The chemical problem at this site on L-rhamnose mutarotase from Alphaproteobacteria was to cover exposed tryptophan, proline and alanine side chains while accommodating the charged residues around them. The binder was a nanobody, numbered sequentially along its chain. Every structure and binding outcome here came from computation, with nothing measured.

Target sequence: MSRTIRRCFAVDLHDDPDQIARYRAWHRSGGPPAAVTAAIRADDVRELEIWLVCDRLFMILEQGDGYDAEAKAARDAANPDVQAWDALMRTFQKPLPFAPDRTWVEMEQIYALSEQPSSEGETSLADGDQPRA

Starting nanobody: QVQLQESGGGLVQPGGSLRLSCAASGFTSPDSGMSWVRQAPGEGREWVSSITDDGSYIWYADSVKGRFTIARDNVKNTLYLLMDSLKSDDTAVYYCAKLVLLEDDPSRFYWGQGTQVTVSS

In silico complex, binder last:
Amino acid sequence: MSRTIRRCFAVDLHDDPDQIARYRAWHRSGGPPAAVTAAIRADDVRELEIWLVCDRLFMILEQGDGYDAEAKAARDAANPDVQAWDALMRTFQKPLPFAPDRTWVEMEQIYALSEQPSSEGETSLADGDQPRA
Amino acid sequence: QVQLQESGGGLVQPGGSLRLSCAASGFTSPDSGMSWVRQAPGEGREWVSSITDDGSYIWYADSVKGRFTIARDNVKNTLYLLMDSLKSDDTAVYYCAKLVLLEDDPSRFYWGQGTQVTVSS
Repeated sequence: MSRTIRRCFAVDLHDDPDQIARYRAWHRSGGPPAAVTAAIRADDVRELEIWLVCDRLFMILEQGDGYDAEAKAARDAANPDVQAWDALMRTFQKPLPFAPDRTWVEMEQIYALSEQPSSEGETSLADGDQPRA
Repeated sequence: QVQLQESGGGLVQPGGSLRLSCAASGFTSPDSGMSWVRQAPGEGREWVSSITDDGSYIWYADSVKGRFTIARDNVKNTLYLLMDSLKSDDTAVYYCAKLVLLEDDPSRFYWGQGTQVTVSS
């Protein structure tokens, strides 16, 4: 059985309705080149979603145990289809102010419900009935 | 019917220069940009440079930065690669390529036939 790791990334688009519409069109089913999609799958990426609100993008990446960021970077650098696609995508993407030399910036998870303390079977016994805020 | 045809290759000495051309015809799709890709004997294809259709964004592989210049003439629908300070490692068949977003079909790379560049003393 394989395990997955979920990572989230952010970047913006230039705030131009025509550019945003073109970005959406490039990401429809069949929009990205098949070789790019194949490269992503070969990296043991189990799912990749891009979400858009106004001119803001969020990417959710689910990677399997075989995912290796350094090996992926080396394969992508040698892959002309990936390089051409990345060049096109950079024309739409607006770097975040804090990272002007990057596109997608990985986000820090600051909350996970699964990491919160369990409240198992708390019962209202005896004198514990005081309501609180 | 999309067609790409490269020209301008040849034999040149180290330190020399060449200008490659790629004539493009039959493209009716949205802006997607064009690229130069090369393939040395016995090796895989290596990306060289890309330019958007309006010229607003240009990328180079590290191996050619400062020596190669990509340009396009939208009136003639022609892509250029100016190669200066050529080295023996630049010997390859050079292809131009265009990524096309199709309305109802998967997007597609179109490739030219290639032009041979040989750098030898």

Each mutant was built from and compared with the reference, the best design so far.

## Mutant 1

Changing W to E at position 59, L to M at 99, S to N at 107 and F to K at 109 was predicted to be damaging. In the binder's CDR3, L99 had rested against target W26, P33 and W85, and F109 against P33, D81 and A84. Added charge may have suited this largely nonpolar patch poorly, but no reliable pose emerged.

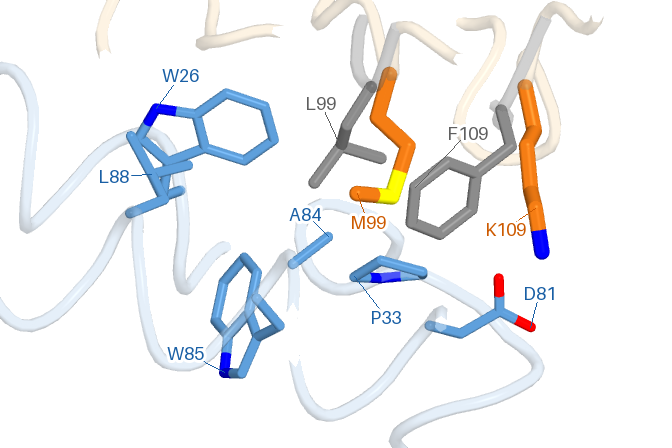
L to M at 99 and F to K at 109 are overlaid on the reference pose, with old side chains gray, new ones orange and target residues, including W26 and P33, blue. Dashes in these pictures mark polar contacts in a single prediction; only those that persist from model to model count as bonds in the text.

## Mutant 2

Predicted affinity fell with W to R at position 59, L to M at 101, S to R at 107 and F to R at 109. Binder W59 had lain against target R90, and binder S107 had hydrogen-bonded to the target backbone at G30 and G31. Repulsion and crowding were plausible, although the new geometry was uncertain.

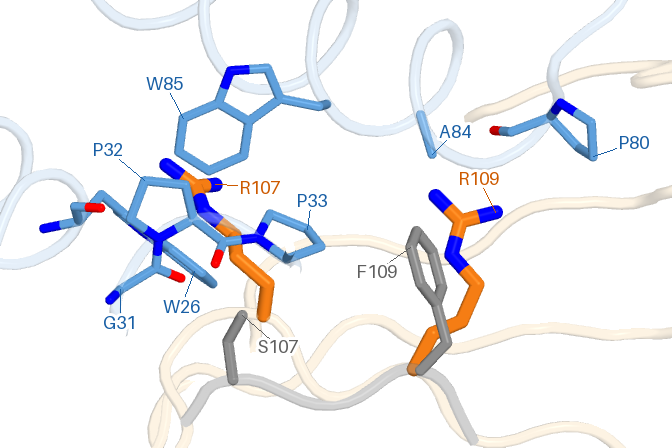
S to R at 107 and F to R at 109 are overlaid on the reference pose near target G31 and P33.

## Mutant 3

Substituting S to V at position 50, Y to W at 57, L to M at 101 and F to R at 109 gave a poorer predicted binder. Binder Y57 had contacted target R90 and T91, while binder L101 had covered A25, W26 and G31. Without a dependable model, the cause remained open.

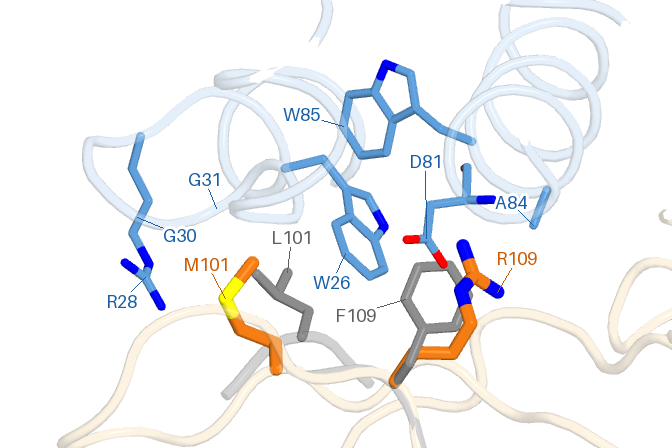
L to M at 101 and F to R at 109 are overlaid on the reference pose near target W26 and A84.

## Mutant 4

Together, L to P at position 101, L to G at 102, D to G at 104 and F to L at 109 lowered predicted affinity. Binder L102 had made a backbone hydrogen bond with target R28. Proline restricts a backbone and glycine loosens it, so CDR3 may have changed shape, though its placement was unresolved.

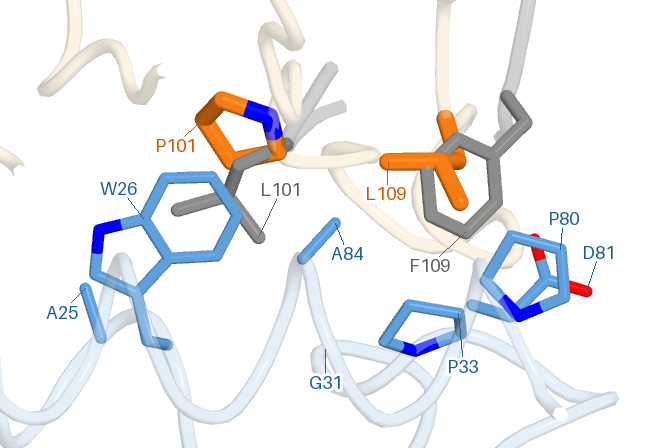
L to P at 101 and F to L at 109 appear beside target W26 and A84.

## Mutant 5

The combination of W to Y at position 59, L to E at 102, D to W at 104 and F to Q at 109 was predicted to be tolerated, and the reference stayed. Tyrosine could have preserved aromatic packing against target R90, but no trustworthy pose explained the unchanged outcome.

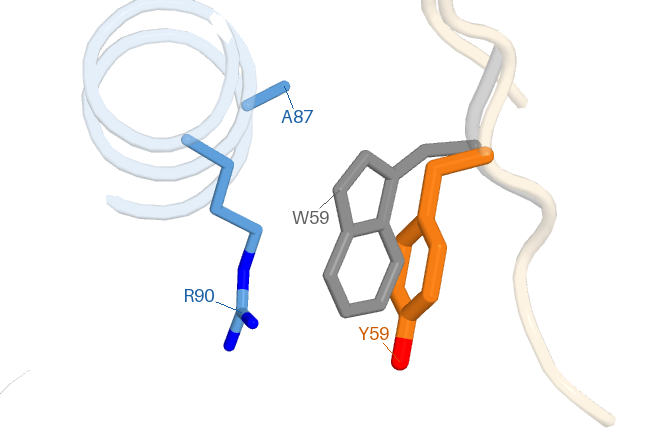
W to Y at 59 is overlaid on the reference pose near target A87 and R90.

## Mutant 6

A poorer predicted binder resulted from L to D at position 101, D to N at 105 and F to Y at 109. Binder L101 had packed against target W26, where burying a carboxylate could be costly. The new contacts were too uncertain to confirm this.

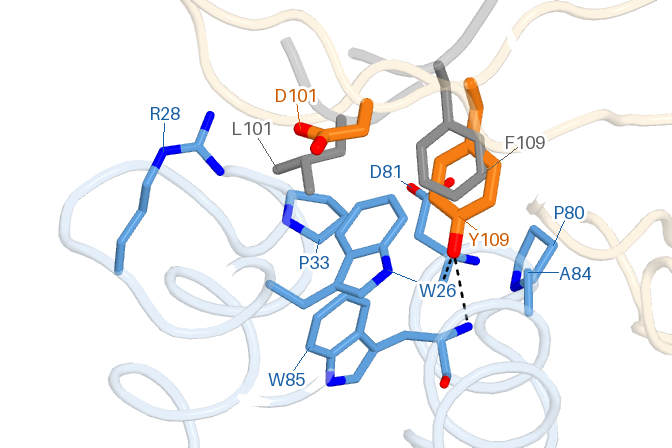
L to D at 101 and F to Y at 109 appear with target W26 and D81.

## Mutant 7

Changing L to W at position 101, S to T at 107 and F to Y at 109 reduced predicted affinity. The original residues had all contacted the target loop spanning G30 to P33. Each replacement was larger, suggesting crowding, but the mutant could not be placed reliably.

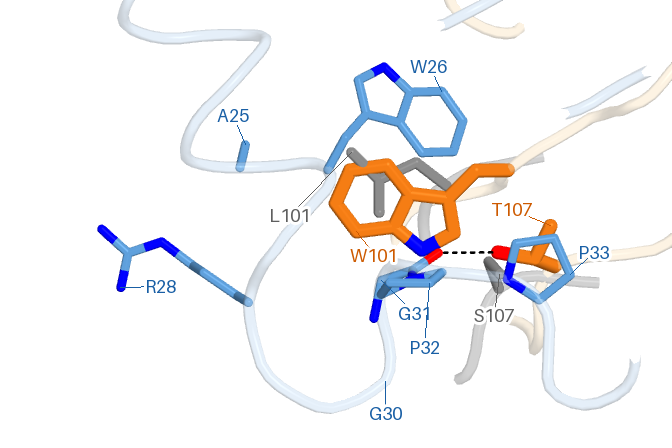
L to W at 101 and S to T at 107 appear near target W26 and G31.

## Mutant 8

The set of L to P at position 101, L to G at 102 and F to L at 109 was predicted to be damaging. It repeated mutant 4 while sparing binder D104, which had no steady target contact. These three substitutions therefore sufficed for a loss, again without a settled pose.

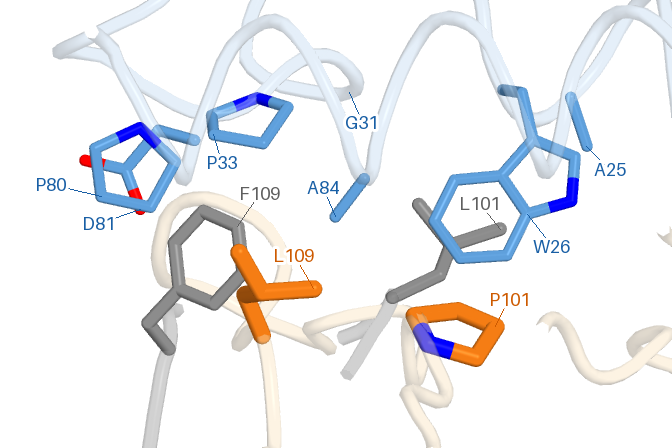
L to P at 101 and F to L at 109 are drawn with target A25 and P80.

## Mutant 9

Predicted affinity dropped with S to N at position 32, L to V at 99 and L to F at 101. All three original residues had touched target W26. Their fit around its ring may have suffered, though the new arrangement was unclear.

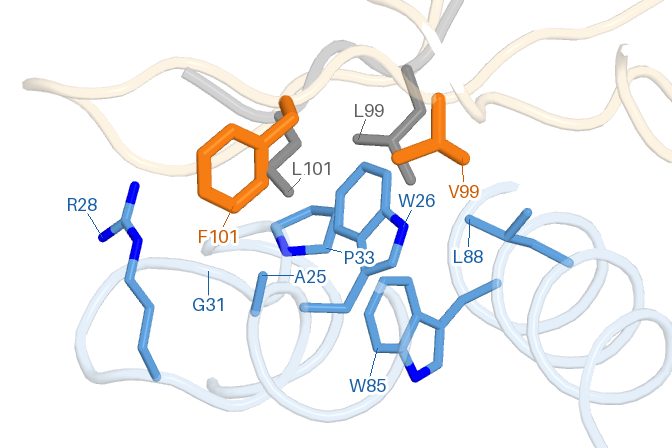
L to V at 99 and L to F at 101 appear beside target W26 and W85.

## Mutant 10

Substituting M to E at position 34, L to N at 101 and D to Q at 105 was predicted to be advantageous, and this mutant became the reference. Binder N101 kept contact with target W26 and traded packing on A25 and G31 for a hydrogen bond to R28, a suitable partner for its amide oxygen. Binder Q105 retained the backbone hydrogen bond with R28, while E34 in CDR1, like the methionine, made no steady contact. No substitution could be credited alone.

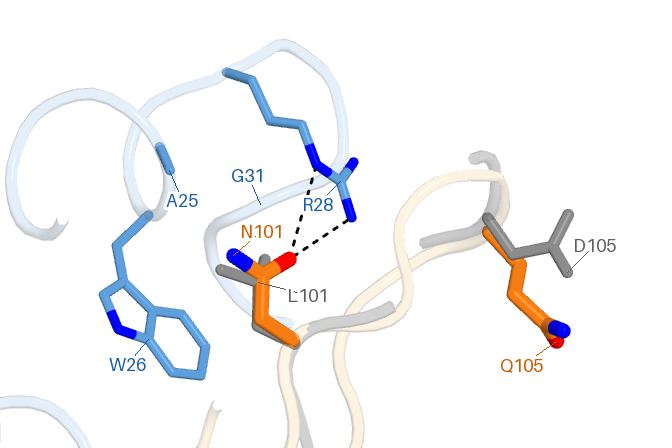
L to N at 101 and D to Q at 105 appear with target W26 and R28.

## Mutant 11

With N to L at position 101, Q to S at 105 and F to L at 109, predicted affinity rose sharply, and all three were carried forward. Binder L101 regained target A25, while positions 101 and 105 gave up their hydrogen bonds with target R28. Binder L109 covered target P80 and A84, where phenylalanine had reached P33, D81, A84 and W85. The binder's framework W47 gained packing against target P80, Q83 and A84, suggesting closer seating on that helix. L109 had also appeared in mutants 4 and 8, so the accompanying substitutions mattered.

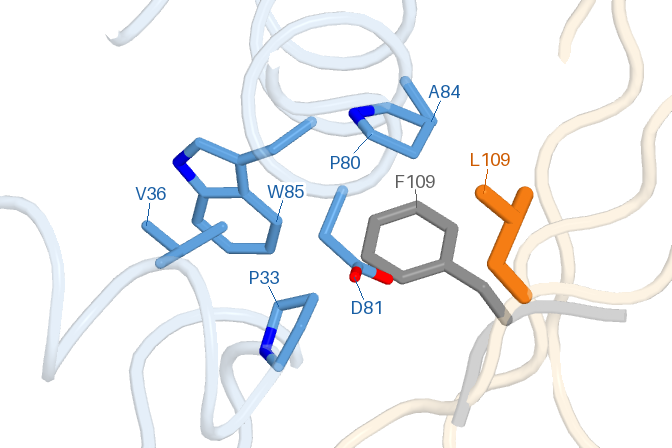
F to L at 109 is shown with target P33, P80 and A84.

## Mutant 12

Changing S to M at position 50, T to N at 52 and S to L at 107 gave a far poorer predicted binder. Binder L107 still touched target W26 and P33 but, with the hydroxyl gone, made no hydrogen bonds to G31. In CDR2, D54 lost its links to target Q19 and R22. Broader packing by binder M50 apparently could not compensate.

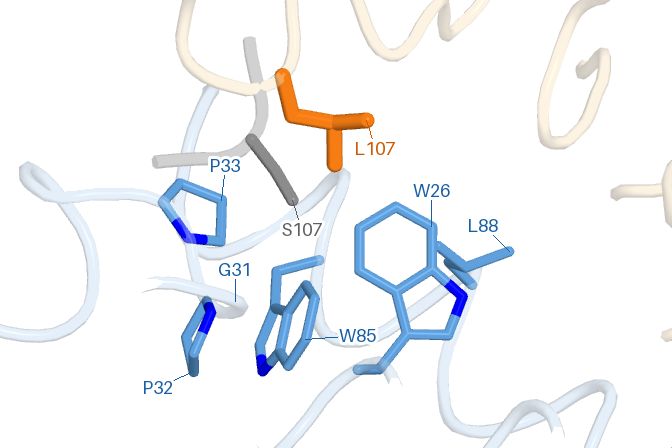
S to L at 107 appears beside target W26, G31 and P33.

## Mutant 13

Predicted affinity fell steeply with S to R at position 35, D to S at 54 and Y to L at 57. Binder D54 had formed a salt bridge with target R22, and binder Y57 had hydrogen-bonded to target D16 while packing against H14, Q19 and T91. The replacements lacked the necessary charge and hydroxyl, a possible explanation in the absence of a reliable pose.

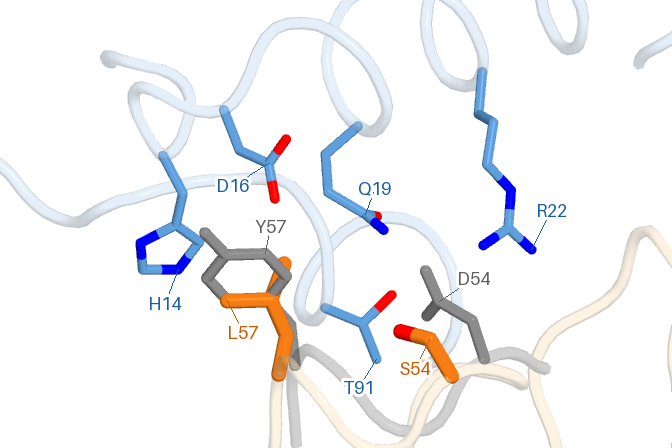
D to S at 54 and Y to L at 57 appear with target D16 and R22.

## Mutant 14

Combining S to F at position 29, G to L at 33, S to R at 56 and S to E at 105 was predicted to be severely damaging. The original residues had at most grazed the target and the new pose was uncertain, so contacts did not explain the loss.

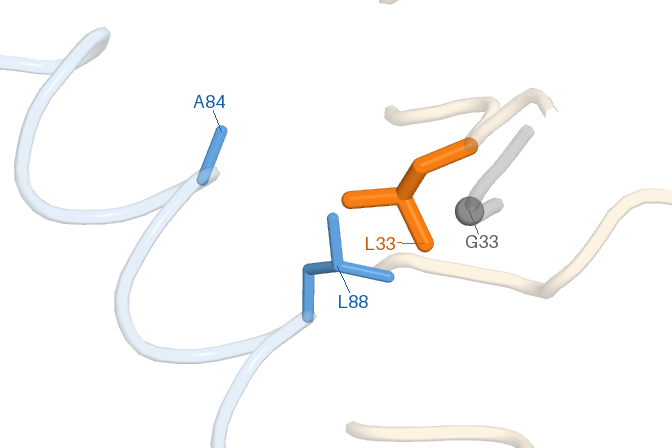
G to L at 33 is drawn near target A84 and L88.

## Mutant 15

A much poorer predicted binder came from D to N at position 54, L to W at 102 and L to T at 109. Binder N54 lost the salt bridge with target R22, W102 the backbone hydrogen bond with target R28, and T109 the packing on target P80 and A84. Weakening several regions together probably contributed.

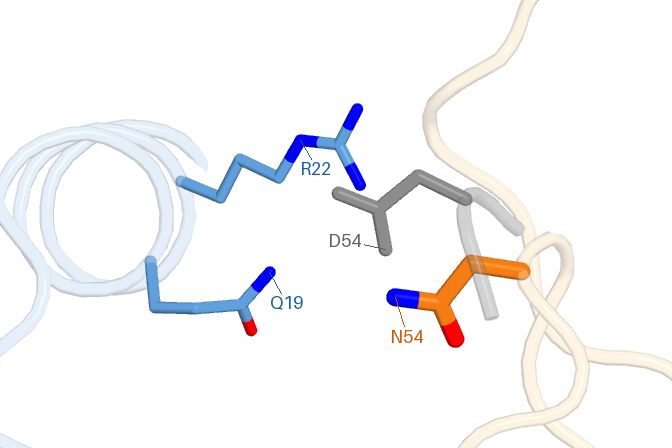
D to N at 54 appears beside target Q19 and R22.

## Mutant 16

Predicted affinity rose with P to V at position 30, G to N at 33, D to E at 53 and D to N at 54, making this the reference. In CDR1, N33 packed against target L88, which glycine had only brushed, and binder D31 gained packing and a hydrogen bond with target W26. Binder V30, E53 and N54 made no steady contact. The CDR1 gains may have outweighed the lost CDR2 salt bridges to target R22, and N54 alone was thus an unlikely explanation for mutant 15.

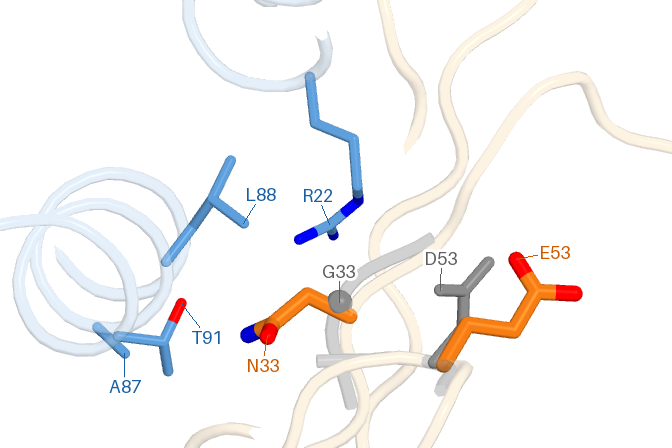
G to N at 33 and D to E at 53 appear with target R22 and L88.

## What the predictions favored

Mutant 16 was the best design, a far better predicted binder than the start, with a confidently modelled interface. It differed by carrying V30, N33, E34, E53, N54, S105 and L109.

Final nanobody: QVQLQESGGGLVQPGGSLRLSCAASGFTSVDSNESWVRQAPGEGREWVSSITENGSYIWYADSVKGRFTIARDNVKNTLYLLMDSLKSDDTAVYYCAKLVLLEDSPSRLYWGQGTQVTVSS

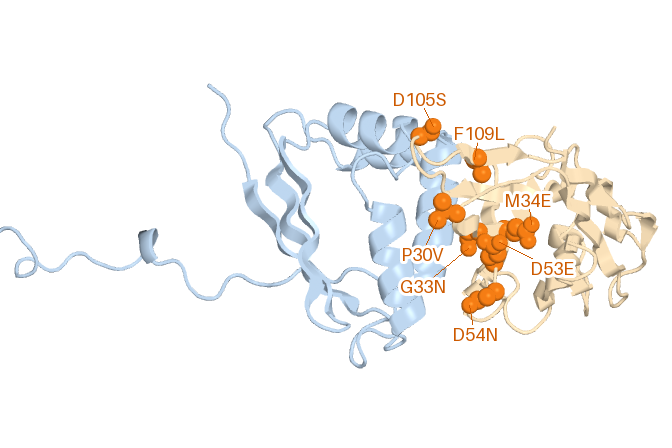
The final complex shows the target in pale blue and the binder in pale orange, with side chains changed from the start as orange spheres.

The predictions favored a nonpolar core: binder L99 and L101 against target W26, and binder W47 and L109 against target P80 and A84. Around it they favored well-placed polar groups, with binder D31 pairing with target R22 and W26, binder Y57 with target D16, and a small hydroxyl at binder 107 with target G31. Binder N33 added packing on target L88, and CDR3 engaged target R28 through backbone hydrogen bonds.

They disfavored combinations that replaced binder Y57, L99 or S107, put proline, aspartate or an aromatic ring at 101, or brought positive charge to 109. Because substitutions always came in groups, each of these preferences remained an inference.